# Editing a nanobody against a Piscibacillus hydrolase-like protein

How does a binder grip a surface where a proline and a few greasy side chains lie scattered among amides and charges? It must cover the nonpolar patches without leaving polar groups stranded. That is the problem posed by this site on the KANL3/Tex30 alpha/beta hydrolase-like domain-containing protein from Piscibacillus.

Target sequence: MKFLKKDVKSNGKTIQYTLITQKSDQLVIVLPGAGYTAQAPWLYYSTSLFVEKDYDVLHVNYSYTQNEFEALGATGFSQDVCQVINQVVSNYKEIIFCAKSLGTLALSHIIDEYQPSYSIWLTPLLQRDDVYQKLIETDYRGLIVIGDEDPCYIEDRFNDIKDNSSLRLTLIKGANHGLELKDQHPSHSIDVLKDYLNQLDHILC

Starting nanobody: QLQLVESGGGLVQAGGSMRLSCAASRNVIFYWVGWHRQAPGKQRELVAKIFSSYKYYADSVKGRFTISRDNTKNTVYLQMNSLKVEDTAVYYCAALDINTYQTYWGQGTQVTVSS

Backbone model:
Amino acid sequence: MKFLKKDVKSNGKTIQYTLITQKSDQLVIVLPGAGYTAQAPWLYYSTSLFVEKDYDVLHVNYSYTQNEFEALGATGFSQDVCQVINQVVSNYKEIIFCAKSLGTLALSHIIDEYQPSYSIWLTPLLQRDDVYQKLIETDYRGLIVIGDEDPCYIEDRFNDIKDNSSLRLTLIKGANHGLELKDQHPSHSIDVLKDYLNQLDHILC
Amino acid sequence: QLQLVESGGGLVQAGGSMRLSCAASRNVIFYWVGWHRQAPGKQRELVAKIFSSYKYYADSVKGRFTISRDNTKNTVYLQMNSLKVEDTAVYYCAALDINTYQTYWGQGTQVTVSS
Repeated sequence: MKFLKKDVKSNGKTIQYTLITQKSDQLVIVLPGAGYTAQAPWLYYSTSLFVEKDYDVLHVNYSYTQNEFEALGATGFSQDVCQVINQVVSNYKEIIFCAKSLGTLALSHIIDEYQPSYSIWLTPLLQRDDVYQKLIETDYRGLIVIGDEDPCYIEDRFNDIKDNSSLRLTLIKGANHGLELKDQHPSHSIDVLKDYLNQLDHILC
Repeated sequence: QLQLVESGGGLVQAGGSMRLSCAASRNVIFYWVGWHRQAPGKQRELVAKIFSSYKYYADSVKGRFTISRDNTKNTVYLQMNSLKVEDTAVYYCAALDINTYQTYWGQGTQVTVSS
């Protein structure tokens, strides 16, 4: 197993990425949040499980200030993400996405280009029309995970997405945008993560 | 730390219009930004909030108030039309960071609607 740390220049910015390779023919593309990096708990342990399941894993490690992102916009951000993915994607027969928060914006714009066999949408930005519209329209199978204490949770939009038979939705009572149970013992948040990893393990059979 | 400064409050006759501004000390694209109000003797209540393209309005102001934002100025606006005496309150700008869950508050601006 090798960790290949590389970068690519896009829109005047250098975008870091890490390819974790065991020479598999299947790839998981991890699209992190703004500040919620691939090293944060849900993405860290998701990566561990993907490696155990014989996937190569691409971490797209973009890092924008809020001003940089405002100037870039969703289209420019999605182009940056594609520039990274396209460095490696041609080597793989199967693609899975695992996107968190800001990463779900990129995924909503690019999913049709890569036609993944599965997609995981952690804390999707349901307040955004482009994310919402993709989730009600998509034919790609996927899992959505969000907490009912997440500021991005919008009940009407979540209920509309339930009608999409391609998607499985998990609503975690009491979880925030970090998928943590505030005002409880920290081990309860670990139990939530464990339940997700068990669900993901079952999906990746 | 994020700082919020409200402006635009004052005295207006019923049926009139007024626009409030909330200037943020930095970019707030990952925040819910909104307006709360507190009338004398009442609890503070949410009036309107905006995040990206999504807008929310309390039932009491729907169709009369419009929230908008200008990200180049880090400013959120509340356009208040068809004002009623019941709209008299101190209006507070608030921003909720979706990553830390911390809420930042402005100092408030008085809106007085006279009959």

Numbering runs sequentially along each chain, without an antibody scheme. Of the nanobody's binding loops, CDR1 meets the target helix around Gln66 and reaches across to Pro151, CDR2 lies by target Gln127, and CDR3 faces target Pro151 and His177.

Nothing here is measured: structures and outcomes alike are computed predictions. Each variant is compared with the parent sequence, meaning the best design so far.

## Phe51Leu and Tyr101Asn

Q: What verdict would you give Phe51Leu with Tyr101Asn?

A: Favourable; predicted binding goes up, and both edits enter the parent sequence. In CDR2, leucine rests against target Gln127 as phenylalanine did. In CDR3, Asn101 gives up tyrosine's hydrogen bonds to target Asn176 and the His177 and Gly178 backbone, meeting Pro151 instead. Binder Trp32 also loses touch with Gln127. These contacts do not readily explain the gain, and neither edit can be credited alone.

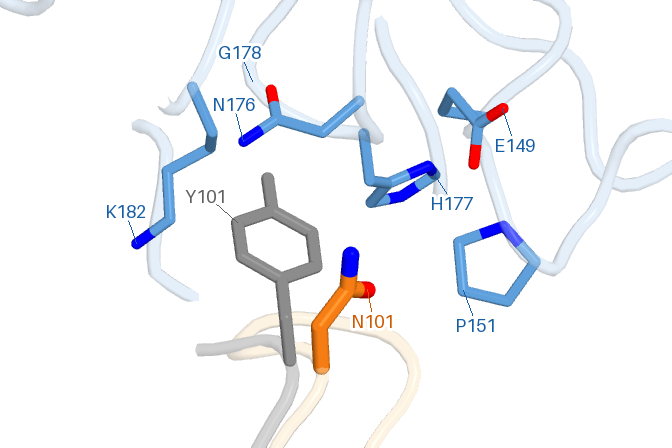
Tyr101Asn near target Pro151, Asn176 and His177, with the old side chain gray, the new one orange and target residues blue. In every panel, a dashed line is a polar contact in that particular model; a bond that most other predictions lack is treated as absent in the text.

## Asn99Gln

Q: Would you estimate that Asn99Gln improves, impairs or maintains binding?

A: It likely maintains predicted binding. Asn99 in CDR3 only grazes target His177, and the longer glutamine merely brushes Ala34 as well. An amide at the fringe seems to contribute little at either length, so Asn99 stays.

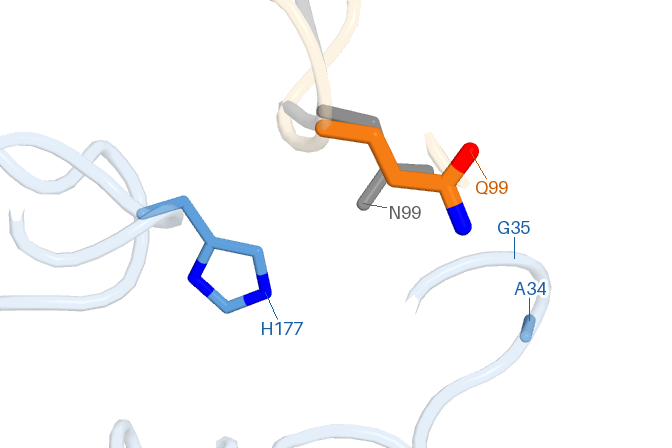
Asn99Gln beside target Ala34, Gly35 and His177.

## Leu51Lys and Asn99Ser

Q: How will Leu51Lys with Asn99Ser affect complex formation?

A: It is predicted to be strongly disfavoured, and the pair is dropped. Leu51 lies against target Gln127 and Asn99 skims His177, but the variant cannot be reliably placed on the target. Burying a lysine's charge is a plausible cost, although the serine's effect cannot be separated.

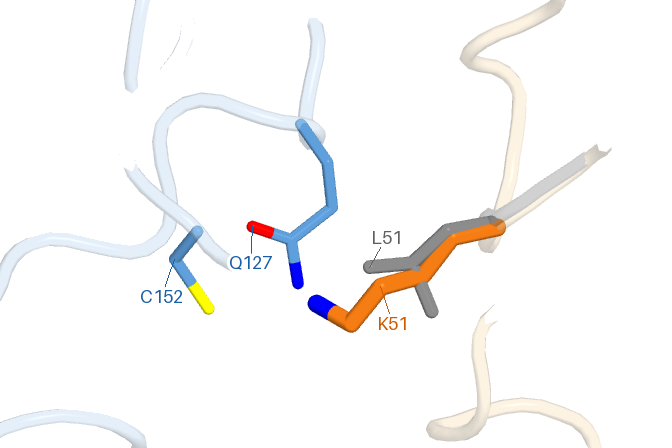
Leu51Lys laid onto the parent's pose, with target Gln127 and Cys152.

## Val28Leu and Leu96Tyr

Q: What is the impact of Val28Leu with Leu96Tyr on binding strength?

A: Predicted strength decreases sharply, so neither edit is kept. Val28 in CDR1 hardly reaches target Gln66, whereas Leu96 in CDR3 sits against Pro151. The variant's binding geometry is uncertain. A larger, hydroxyl-bearing ring may fit poorly beside the proline, but Leu28 could share the blame.

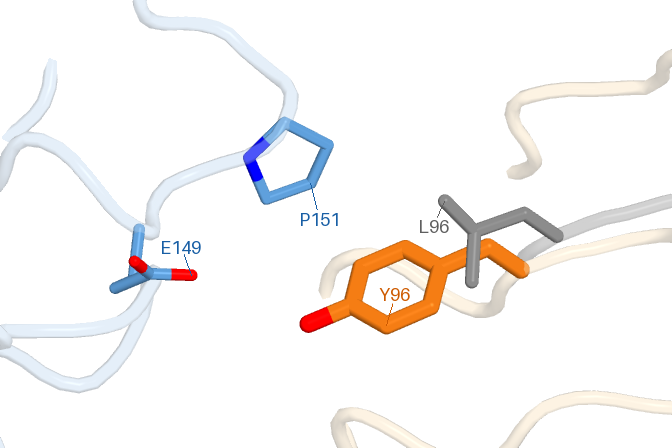
Leu96Tyr beside target Glu149 and Pro151.

## Phe30Trp

Q: What is your verdict on Phe30Trp?

A: Favourable; modelled binding goes up, and Trp30 joins the parent sequence. Phenylalanine at this CDR1 position contacts target Gln66, Phe69 and Leu102. Tryptophan keeps those neighbours and also reaches Leu125, suggesting that its larger ring system fills this mostly nonpolar patch more completely.

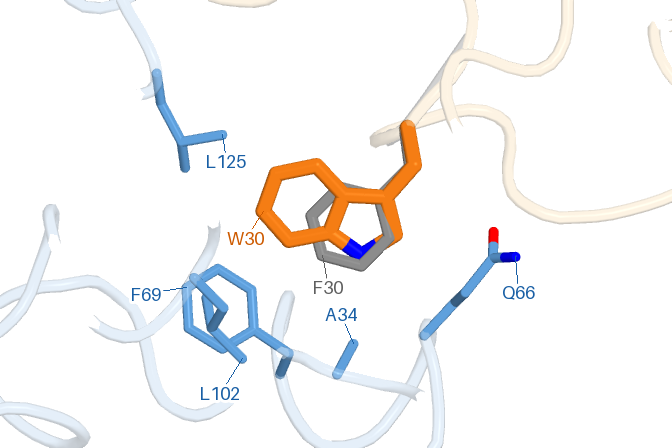
Phe30Trp among target Gln66, Phe69, Leu102 and Leu125.

## Trp32Phe and Leu96Met

Q: Does Trp32Phe with Leu96Met improve, impair or maintain binding?

A: It is expected to impair binding greatly, and the parent sequence stands. Both new side chains still touch target Pro151, but phenylalanine lacks the ring NH with which Trp32, in CDR1, hydrogen-bonds to that proline's backbone. Binder Tyr54 also loses contact with target Arg157. The missing bond is a likely cause, though methionine may contribute.

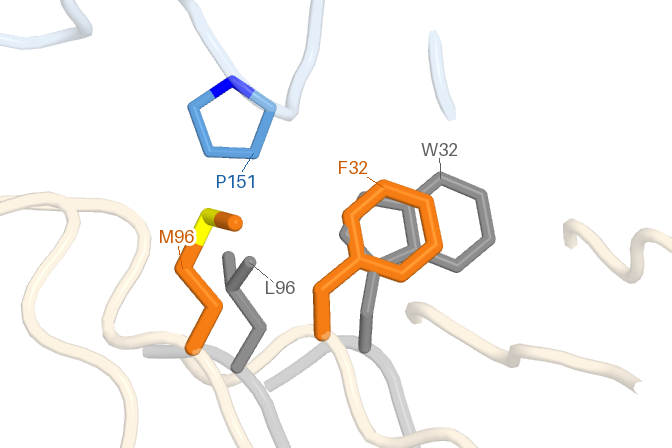
Trp32Phe and Leu96Met around target Pro151.

## Tyr54Phe and Asn101Arg

Q: What do you predict for complex formation with Tyr54Phe and Asn101Arg?

A: It is computed to be heavily disfavoured, and both edits are discarded. In the parent, Tyr54 of CDR2 lies against target Gln127, Ile154 and Arg157, while Asn101 touches Pro151 and hydrogen-bonds to the Glu149 backbone. No dependable arrangement emerges for the variant. Losing the hydroxyl, replacing a compact amide with a long cation, or both could be responsible.

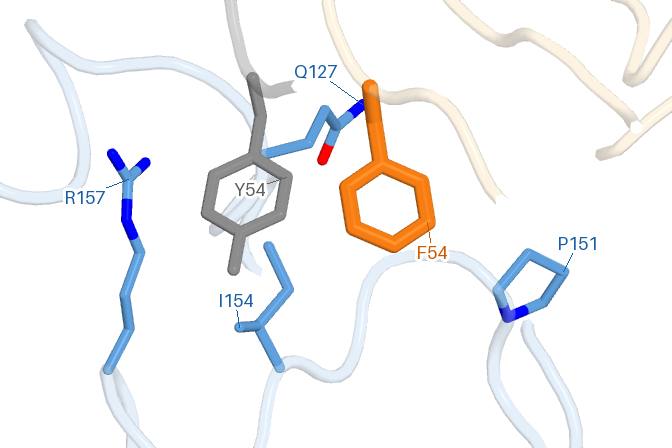
Tyr54Phe near target Gln127, Ile154 and Arg157.

## Tyr54Glu

Q: What does Tyr54Glu do to binding strength?

A: Predicted strength falls steeply, and Tyr54 stays. Glutamate might seem a natural partner for target Arg157, but the modelled complex is too uncertain to support that pairing. Tyrosine's broad ring probably offers Gln127, Ile154 and Arg157 a surface that a small carboxylate cannot replace.

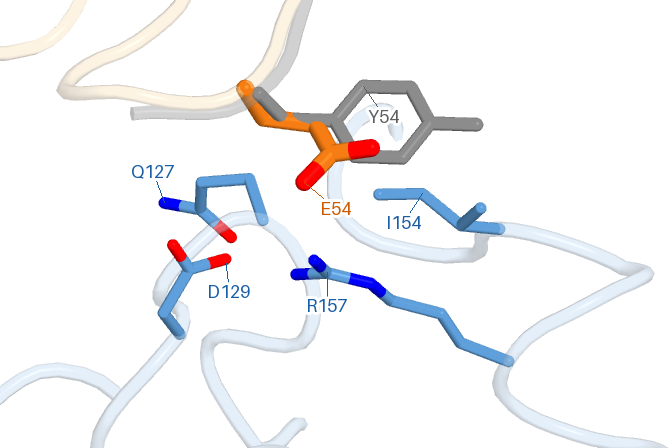
Tyr54Glu laid onto the parent's pose, with target Gln127, Asp129, Ile154 and Arg157.

## Trp32Ile

Q: How would you judge Trp32Ile?

A: Very unfavourable; predicted binding goes far down, and Trp32 is retained. Tryptophan both covers target Pro151 and bonds to its backbone. The variant has no trustworthy placement, but isoleucine is smaller and its side chain cannot donate a hydrogen bond. Alongside the Phe32 variant, this suggests that hydrophobicity alone is insufficient here.

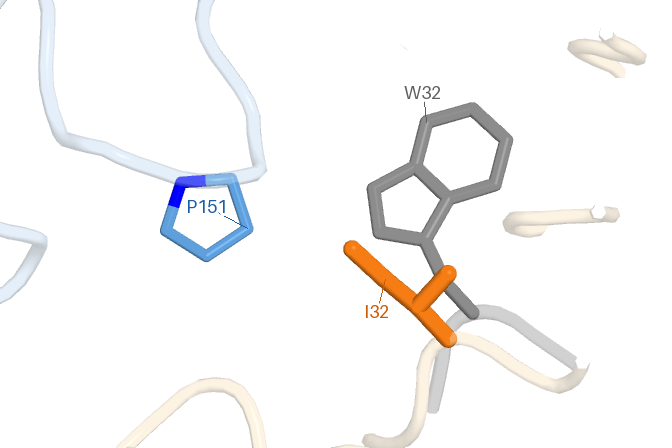
Trp32Ile beside target Pro151.

## Tyr54Leu and Leu96Phe

Q: Is Tyr54Leu with Leu96Phe likely to improve, impair or maintain binding?

A: It is predicted to impair binding severely, so the pair is set aside. The edits remove a ring beside target Ile154 and Arg157 and add one where Leu96 meets Pro151. The new contacts cannot be assigned with confidence. A gap at one position or crowding at the other would each make sense.

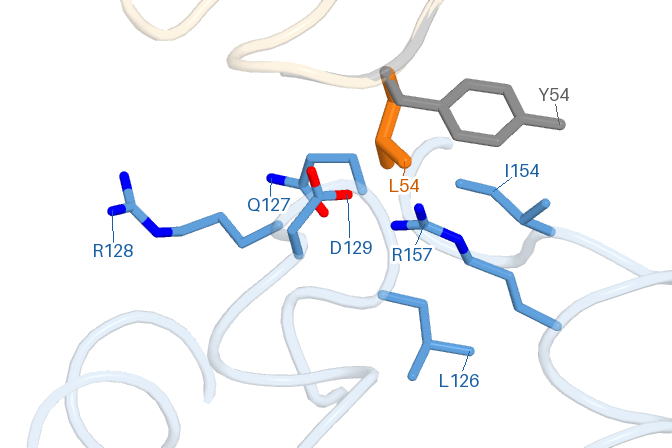
Tyr54Leu laid onto the parent's pose, near target Gln127, Ile154 and Arg157.

## Trp30Met and Tyr54Leu

Q: What happens to complex formation with Trp30Met and Tyr54Leu?

A: It is predicted to be strongly disfavoured, and the parent sequence is unchanged. Trp30 spans target Gln66, Phe69, Leu102 and Leu125, while Tyr54 covers the Ile154 patch. With both rings gone, no convincing bound orientation appears. Lost packing is a reasonable inference, though neither edit is tested alone.

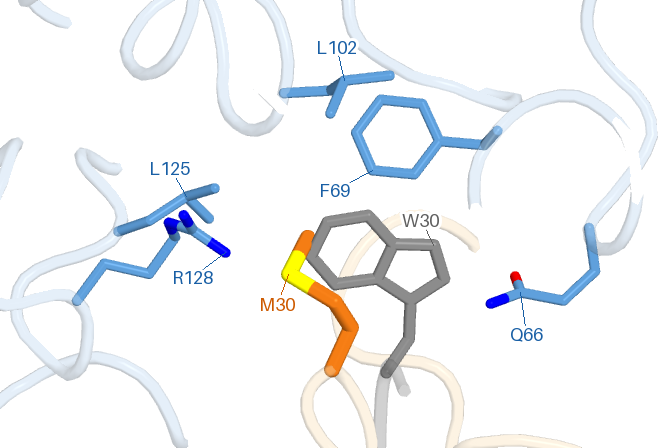
Trp30Met among target Gln66, Phe69, Leu102 and Leu125.

## Ile98Val

Q: How does Ile98Val affect binding strength?

A: Computed strength decreases, so Ile98 remains. This CDR3 isoleucine nestles against target Pro151 and Cys152, whereas valine, one carbon smaller, contacts His177 instead. The extra reach apparently helps cover the proline's loop.

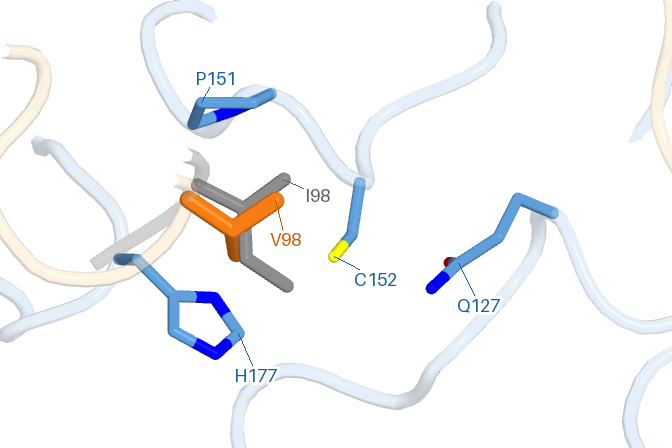
Ile98Val near target Pro151, Cys152 and His177.

## Ile29Tyr

Q: What verdict does Ile29Tyr earn?

A: Neutral; predicted binding is about flat, and Ile29 stays. In CDR1, isoleucine touches target Gln66 and Glu70. Tyrosine keeps Glu70, trades Gln66 for Phe69 and hydrogen-bonds to Arg128. The new bond may simply repay the cost of taking its partners away from water.

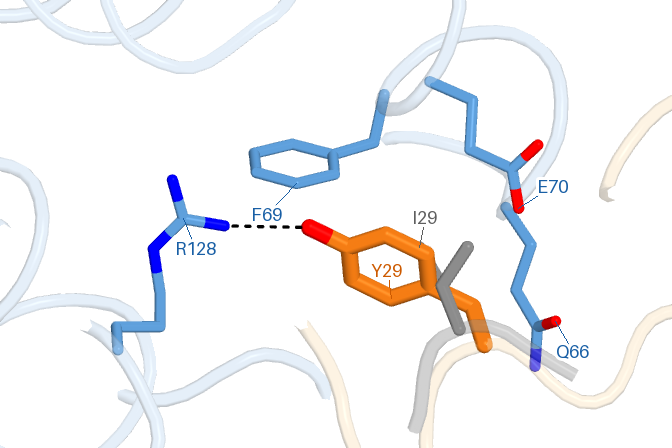
Ile29Tyr with target Gln66, Phe69, Glu70 and Arg128.

## Ser52Asp

Q: Would Ser52Asp improve, impair or maintain binding?

A: It likely improves predicted binding, and Asp52 enters the parent sequence. Serine in CDR2 scarcely reaches target Gln127 and Arg128. Aspartate lies against both, hydrogen-bonding to the glutamine and forming a salt bridge with the arginine. Elsewhere in the binder, Ser53 gains a bond to the Gln127 backbone, Trp32 regains contact with Gln127, and Trp30 exchanges target Leu102 for Ala34. Charge complementarity probably drives the gain, perhaps helped by these shifts.

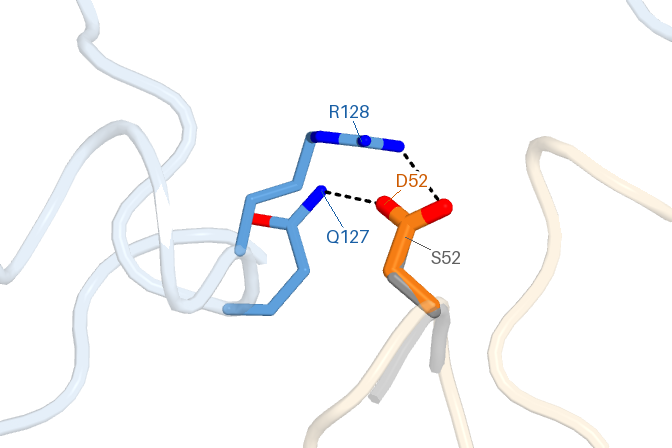
Ser52Asp beside target Gln127 and Arg128.

## Ser53Asn

Q: What outcome do you predict for Ser53Asn on complex formation?

A: It is predicted to leave complex formation essentially unaffected, so Ser53 stays. This CDR2 serine hydrogen-bonds to the backbone of target Gln127 and Asp129, and to the Asp129 side chain. Asn53 still bonds to the backbone of both but loses the side-chain bond, and binder Trp32 slips away from Gln127. The backbone bonds may be what matters most here.

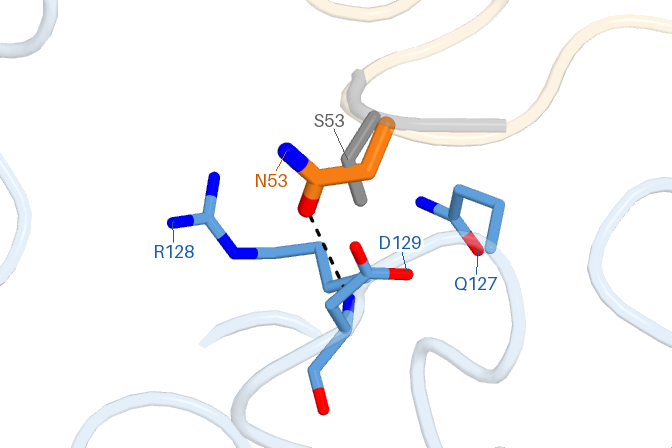
Ser53Asn beside target Gln127, Arg128 and Asp129.

## What this target wants from a binder

The best design carries Phe30Trp, Phe51Leu, Ser52Asp and Tyr101Asn. It is predicted to bind far better than the starting nanobody, with a confidently modelled interface.

Final sequence: QLQLVESGGGLVQAGGSMRLSCAASRNVIWYWVGWHRQAPGKQRELVAKILDSYKYYADSVKGRFTISRDNTKNTVYLQMNSLKVEDTAVYYCAALDINTNQTYWGQGTQVTVSS

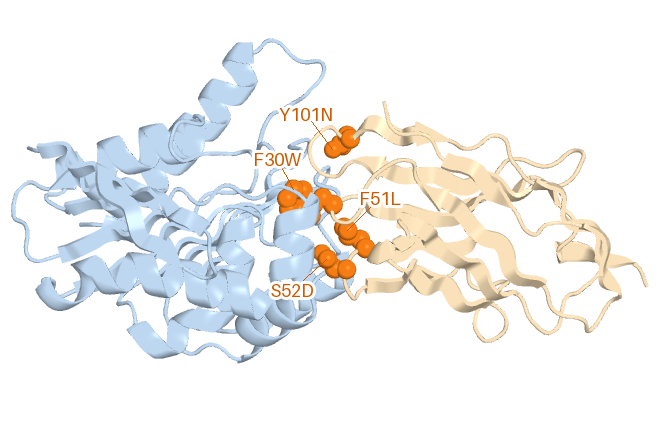
The final complex, with the target pale blue, the binder pale orange and side chains that differ from the start as orange spheres.

The predictions favour large aromatic side chains at binder positions 30, 32 and 54. Trp30 ends up against target Ala34, Gln66 and Phe69, so its earlier leucine contacts may be dispensable. Trp32 covers target Pro151 and bonds to its backbone, while Tyr54 lies across Gln127, Ile154 and Arg157.

Around these rings, they favour an acid at binder position 52 facing target Arg128, and isoleucine over valine at 98. Binder Leu51, Leu96 and Asn101 suit the modelled interface, though their evidence comes only from paired edits. Positions 29, 53 and 99 tolerate the replacements tried without benefiting.

The clearest things to avoid are isoleucine at 32 and glutamate at 54. Paired edits also counsel caution with rings at 96 and long cations at 51 or 101. Overall, the predictions favour keeping the aromatic surfaces intact and matching the target's charge beside them.